The target is a 4'-phosphopantetheinyl transferase from Micromonosporaceae.

Target sequence: MDVRWSAVTDEVAPYAFTPAELRRAESFRFAADRDAYLAAHALVRDCAAALLGADPAVLTLTHLCPDCGDTEHGRPIIEGVHVSLSHTRTHVAAAAADRLIGVDIEETGREDVPDSVLAPGERGDGPSRLRRWVLKEALVKVGATSLDGLAGVDLSHVDTDGRFRWRDWDLDVSLVDGGRARLGVAVA

Starting minibinder: MEKEYDEEEYKKLIEIIKFIFKRYMRRELGEDISEEILDELFEIFKEYFGYNLDYKFDFLEDNYIY

Predicted starting complex, target first:
Amino acid sequence: MDVRWSAVTDEVAPYAFTPAELRRAESFRFAADRDAYLAAHALVRDCAAALLGADPAVLTLTHLCPDCGDTEHGRPIIEGVHVSLSHTRTHVAAAAADRLIGVDIEETGREDVPDSVLAPGERGDGPSRLRRWVLKEALVKVGATSLDGLAGVDLSHVDTDGRFRWRDWDLDVSLVDGGRARLGVAVA
Amino acid sequence: MEKEYDEEEYKKLIEIIKFIFKRYMRRELGEDISEEILDELFEIFKEYFGYNLDYKFDFLEDNYIY
């Protein structure tokens, strides 16, 4: 598998973004959010290209909503690999694998994860709550759970950064960019 | 078919959606939306849709569900 992250910059990769990607990028009110969106969509092509032995500049990213079948939104798809991407205003992450993979990246130090995300036995401070949040979001992206199912995912054993298992999923959570962001990965 | 949550399920899910929406609005506004505005918005949503959350929000689909 290939997992990458980057801080957001105003540089735009010279990649073959689709008309749908370009329309979504233009819909953001602020340039920083547009830049993050395009950076994540470029980075996931880099991850996919590494697995496929392909040129990232010519890879096509499409979408498919598994609920309604629409192609204007939903799960990102690059043919031949499983992909996932995540972006905040300041950081982006992407992943590619030969099996289902989900990624989530979140800025540290600013979010109080609500109790309703946590299973009854989960306890901890802000950093431990954020570790569980990014892993639970990665699990949502692979379809292992849903937003209304998050309290049923007990990650009490996730008490540090590192590698863990939950059911049939391999989980990885780490600090990146000098501790400015936390990256969560779930893989089948 | 429409999915209807009981009151306790609704409260838990709405807490999560509010948390995600606040992060999304930070992206749009460059700063945090006030908790009072957030609560008023979601009370209006509850009055309009009841405990039915079949409505999908665009802000959830870009980065948090898929």
């Amino acid at each position: 598998m290939d997992v990458r992250w980057s801080a957001v910059t105003d540089e735009v990769a010279p990649y073959a973004f689709t008309p749908a990607e370009l329309r979504r990028a233009e819909s953001f009110r602020f340039a920083a959010d547009r830049d993050a969106y395009l950076a994540a969509h470029a980075l996931v092509r880099d991850c996919a290209a590494a697995l496929l032995g392909a040129d990232p500049a010519v890879l096509t990213l499409t979408h498919l909503c598994p609920d309604c079948g629409d192609t204007e939104h939903g799960r990102p798809i690059i043919e031949g690999v499983h992909v996932s991407l995540s972006h905040t205003r300041t950081h982006v992450a992407a992943a590619a694998a030969d099996r289902l993979i989900g990624v989530d990246i979140e800025e540290t130090g600013r979010e109080d994860v609500p109790d309703s995300v946590l299973a009854p036995g989960e306890r901890g401070d802000g950093p431990s709550r954020l570790r569980r949040w990014v892993l639970k979001e990665a699990l949502v992206k692979v379809g292992a759970t849903s937003l209304d199912g998050l309290a049923g995912v007990d990650l009490s054993h996730v008490d540090t950064d590192g590698r863990f298992r939950w059911r049939d999923w391999d989980l990885d959570v780490s600090l990146v960019d000098g501790g400015r962001a936390r990256l969560g990965v779930a893989v089948a | 078919m429409e999915k209807e949550y009981d009151e306790e399920e609704y409260k838990k899910l709405i807490e999560i959606i509010k948390f995600i929406f606040k992060r999304y609005m930070r992206r749009e506004l460059g700063e945090d939306i006030s908790e009072e505005i957030l609560d008023e918005l979601f009370e209006i949503f509850k009055e309009y849709f009841g405990y039915n959350l079949d409505y999908k929000f665009d802000f959830l689909e870009d980065n948090y569900i898929y």

All structures and outcomes here are computed, not measured by experiment.

The first candidate, Y5→F with L29→F, has weaker predicted binding than the start, which remains the working design. The binder's loop residue Y5 hydrogen-bonds to target D148, while its L29 in helix 1 only grazes target F30. Phenylalanine lacks the hydroxyl for that bond, a plausible cost, but the candidate cannot be placed reliably enough to check.

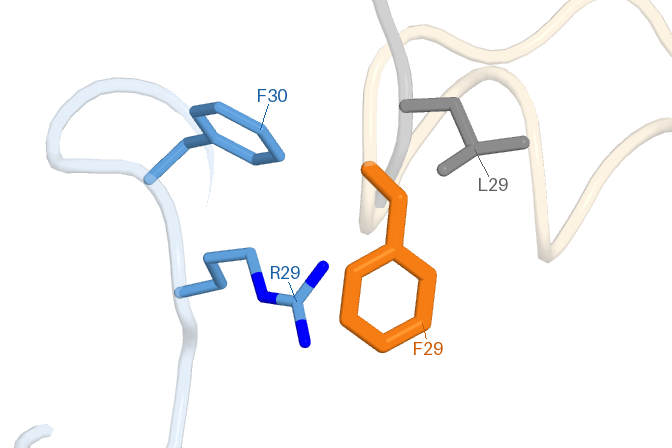
L29→F, overlaid on the earlier pose near target R29 and F30, with the old side chain gray, the new one orange and target residues blue. These views use one predicted model apiece and draw its polar contacts as dashes; the discussion ignores those that don't recur across predictions.

Relative to the working design, L13→F, G30→L and E61→K make the predicted interaction far weaker, and are dropped. Beforehand, binder L13 rests against target L147 and D148, loop residue G30 skims target R89, and E61 in helix 3 hydrogen-bonds to target H73. No dependable pose emerges, so the cause stays open.

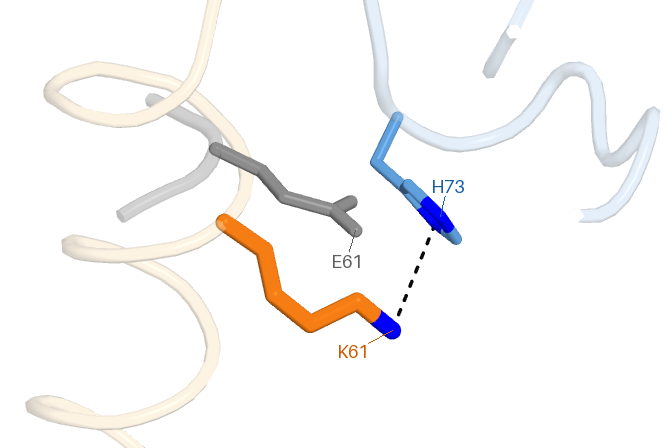
E61→K beside target H73.

According to the prediction, R27→Q, D58→S and D62→N make the binder better at holding the target, and this becomes the working design. The pose shifts, and binder Q27 settles against target F28. In helix 3, N62 trades the aspartate's salt bridge with target R24 for packing against target C65, H73 and G74, plus a backbone bond to that glycine. Both S58 and N62 hydrogen-bond to target D67, an acid that probably suits neutral donors better than two aspartates.

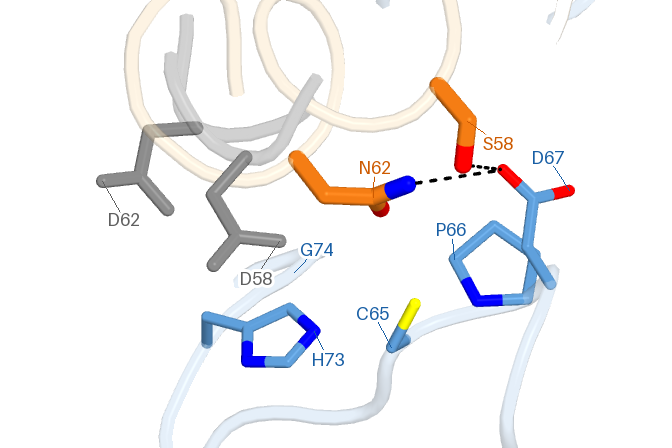
D62→N and D58→S near target C65, D67, H73 and G74, with the old binder overlaid on the new pose.

With E15→T, F19→I, E31→Y and E61→I, predicted binding is greatly weakened, so the working design stands. The edits replace the binder's hydrogen-bond partner for target S116 (E15), its ring against target P114 and W133 (F19), its salt bridge to target R29 (E31) and a contact with target V140 and L147 (E61). Without a trustworthy new pose, none can be singled out.

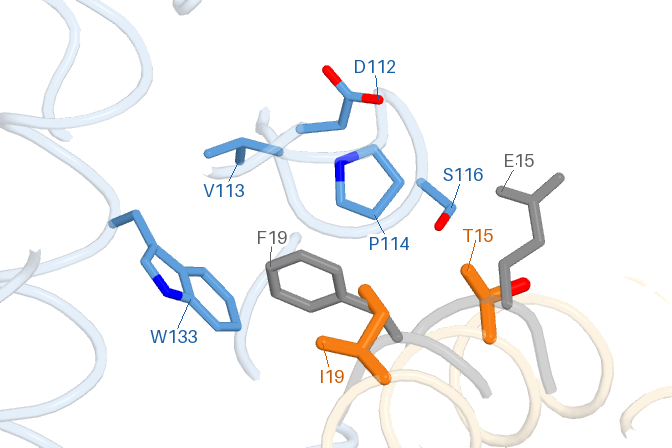
F19→I and E15→T with target D112, V113, P114, S116 and W133.

Compared with the working design, R23→Q, E31→W, F57→Y and Y66→I make the modelled interaction much weaker, and are discarded. Binder R23 and E31 had formed salt bridges with target E106 and R29, which neutral replacements cannot do. Binder F57 had covered target L147 and D148, and Y66 had hydrogen-bonded to target R75. Losing these polar links may matter, though the new pose is uncertain.

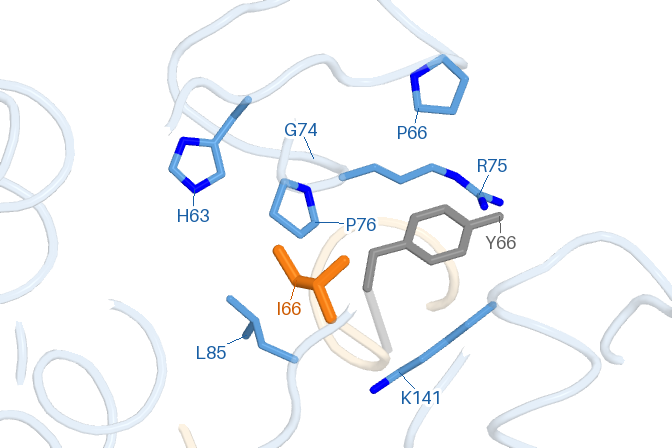
Y66→I among target P66, G74, R75, P76 and K141.

The edits I16→T, I20→V, F57→L and E61→K are predicted to give a better hold on the target, and are kept. In helix 1, T16 hydrogen-bonds to target S116 while still touching V117, and the smaller V20 only brushes target W133. Binder L57 retains the contacts with target L147 and D148. Since the pose shift, binder E61 has sat near target D67, and lysine turns that likely repulsion into a salt bridge. The same edit appeared in the second candidate, so its value may depend on the pose and the accompanying edits.

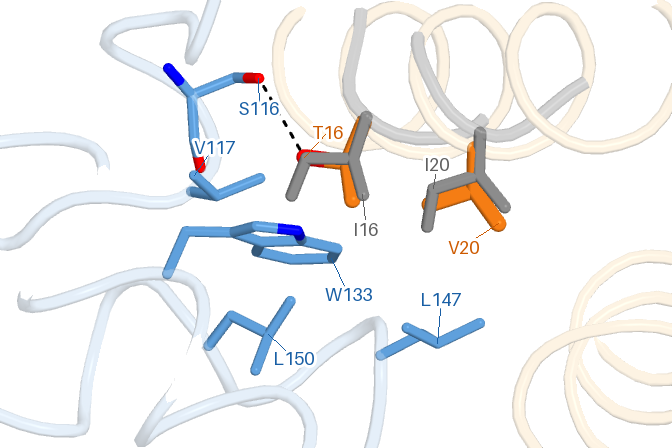
I16→T and I20→V with target S116, V117, W133, L147 and L150.

For L13→I with K46→F, computed binding improves on the working design, and both carry forward. Binder I13 touches target D148 as leucine did, and position 46 in helix 2 makes no lasting contact before or after. The contacts do not explain the gain.

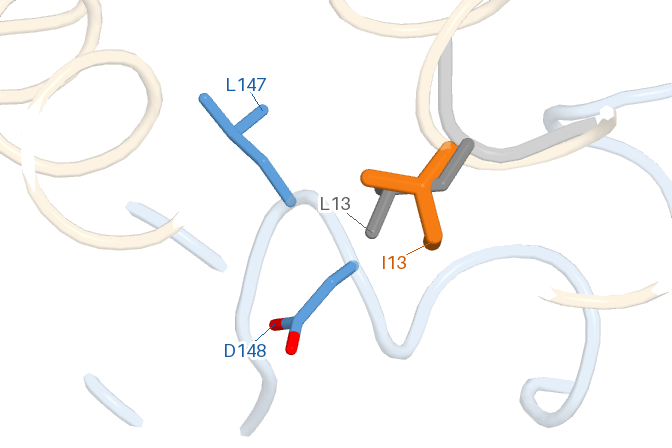
L13→I beside target L147 and D148.

Relative to the working design, K12→V, R23→K, I37→E and K56→F make the predicted interaction stronger, and are adopted. In helix 1, arginine at 23 paired only with target E106, whereas lysine reaches both E106 and E137, which may suit this acidic patch better. Binder V12 sits against target S116, while positions 37 and 56 have no steady partner. Nearby, binder Y24 gains a hydrogen bond to target E137, and Q27 gains one to the backbone of target H87.

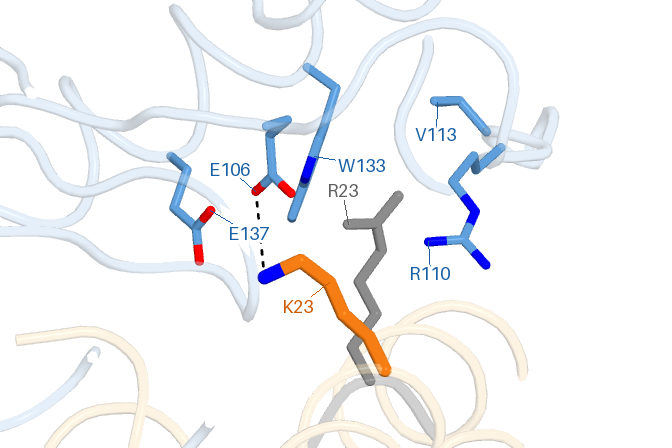
R23→K with target E106, R110, V113, W133 and E137.

In the prediction, V12→G, K23→I, L29→V and S58→E leave the binder far worse at holding the target, and none is kept. The pose shifts. Binder I23 meets target L147 instead of the acid pair, G12 leaves target S116, and V29 loses the backbone bond to target R29. Binder E58 gives up the hydrogen bond to target D67, whose like charge may repel it.

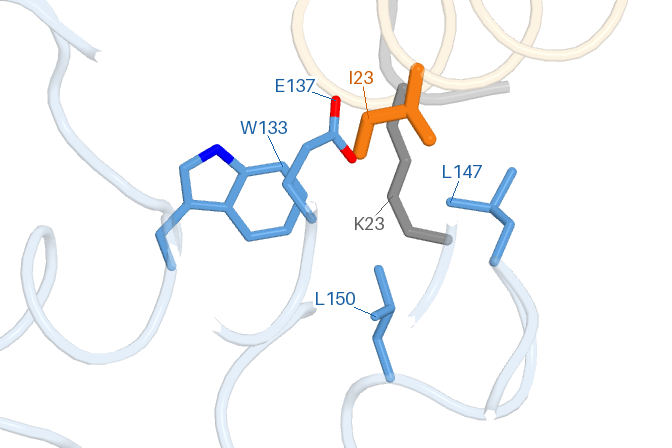
K23→I near target W133, E137, L147 and L150, with the old binder overlaid on the new pose.

With K11→E, I14→L and I17→A, predicted binding improves, giving a new working design. None of these helix 1 positions steadily touches the target in either form. Binder K61 regains a contact with target V140, but the reason for the improvement is unclear and may be indirect.

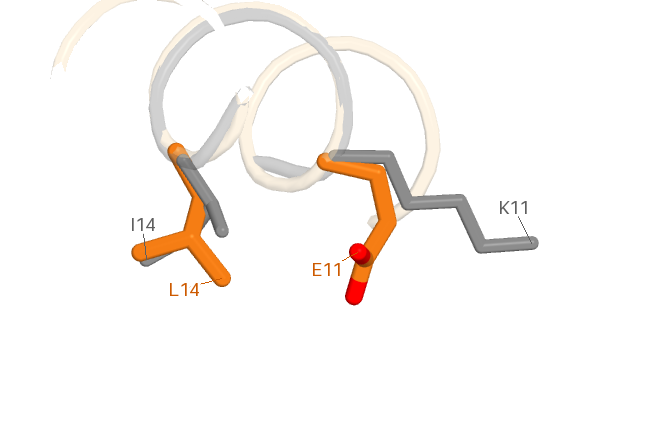
K11→E and I14→L, with no target residue near enough to draw.

Against the working design, Y24→F, L29→F and L57→V make the computed interaction far weaker, and are set aside. Without its hydroxyl, binder residue 24 cannot hydrogen-bond to target E137. The shorter V57 reaches target L147 but no longer D148, while F29 preserves the backbone bond to target R29. Binder Q27 and E28 also lose packing against target H87 and S27, so the cost may be shared.

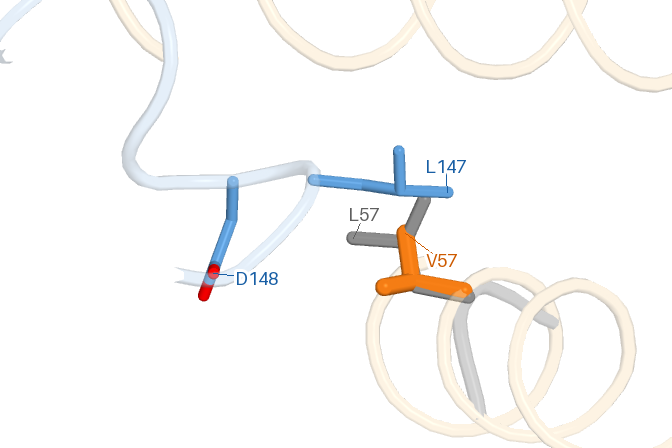
L57→V beside target L147 and D148.

According to the prediction, V12→K, T16→I and N62→K make the binder worse at holding the target, so the working design stays. Binder K12 still touches target S116. Binder I16 adds hydrophobic contact with target L147 and L150 but forfeits the hydrogen bonds to S116, and K62 loses those to target D67 and G74. The links from binder K23 and Y24 to target E137 also go. Extra packing apparently does not make up for these polar contacts.

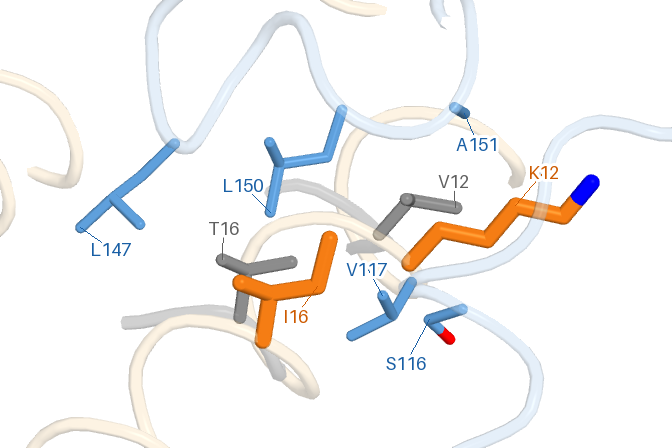
T16→I and V12→K with target S116, V117, L147, L150 and A151.

For F19→K, N63→Q and Y66→F, modelled binding falls far below the working design, and the candidate is dropped. The ring of binder F19 spans target E111, V113, P114 and W133, but lysine keeps only P114, probably a poor match for a largely nonpolar patch. Binder Q63 loses the backbone bond to target R24, and F66 retains most of the tyrosine's packing but not its hydrogen bond to target R75.

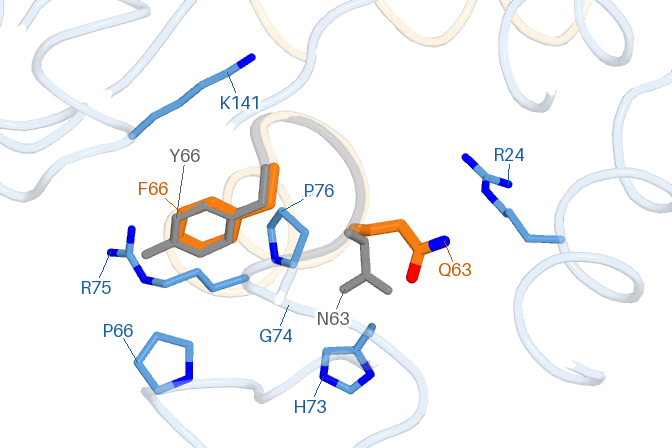
Y66→F and N63→Q with target R24, P66, H73, R75 and K141.

Relative to the working design, E2→F, I13→V and Y55→L make the predicted interaction neither clearly stronger nor weaker, and are not retained. Binder positions 2 and 55 have no stable target contact, and the smaller V13 still reaches target D148.

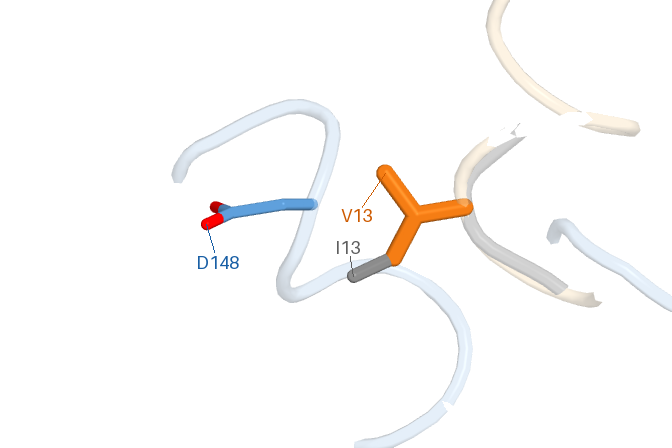
I13→V beside target D148.

The edits E2→Y, E7→P, V12→Q and E40→K are predicted to leave the hold on the target about the same, and the working design is unchanged. Binder Q12 lies against target S116 as valine does, suggesting a tolerant position. The other edited sites make no persistent contact.

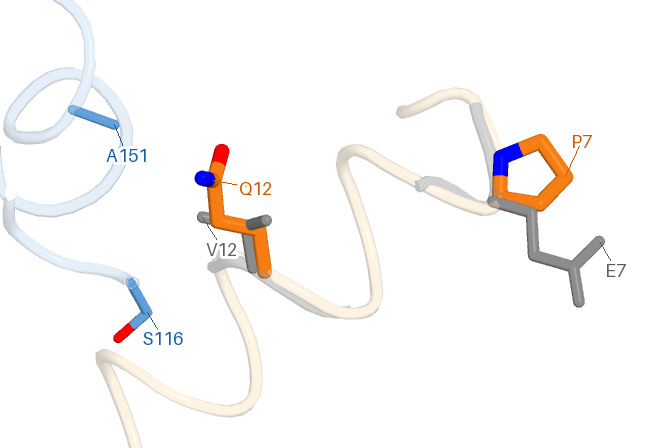
V12→Q and E7→P with target S116 and A151.

The best design overall is the tenth candidate, which inherits the edits of the third, sixth, seventh and eighth. It is predicted to bind far better than the start, with a confidently modelled interface.

Final sequence: MEKEYDEEEYEVILETAKFVFKKYMRQELGEDISEEELDELFEIFFEYFGYNLDYFLSFLKNNYIY

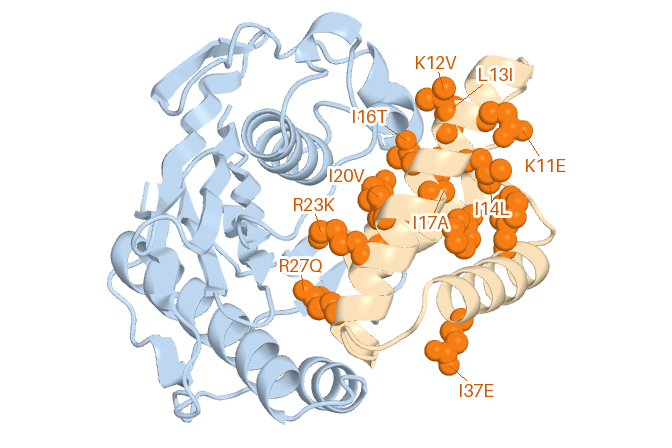
The final complex, with the target pale blue, the binder pale orange and side chains that differ from the start as orange spheres.

Because the edits come in groups, preferences at single positions are inferences. Along binder helix 1, the predictions favor a small hydroxyl side chain at 16 for target S116, an aromatic ring at 19 for target P114 and W133, lysine at 23 for target E106 and E137, tyrosine at 24 for target E137, and glutamine at 27 for target H87.

In binder helix 3, they favor leucine at 57 against target L147 and D148, and neutral donors at 58 and 62 with a positive charge at 61 around target D67. The binder's terminal Y66 supplies both a ring and a hydrogen bond at target R75. Binder positions 12 and 13 allow some variation. The predictions argue against placing acids near target D67, removing the positive charge at binder 23 or the ring at 19, and trading the binder's hydroxyls at 16, 24 and 66 for purely hydrophobic side chains.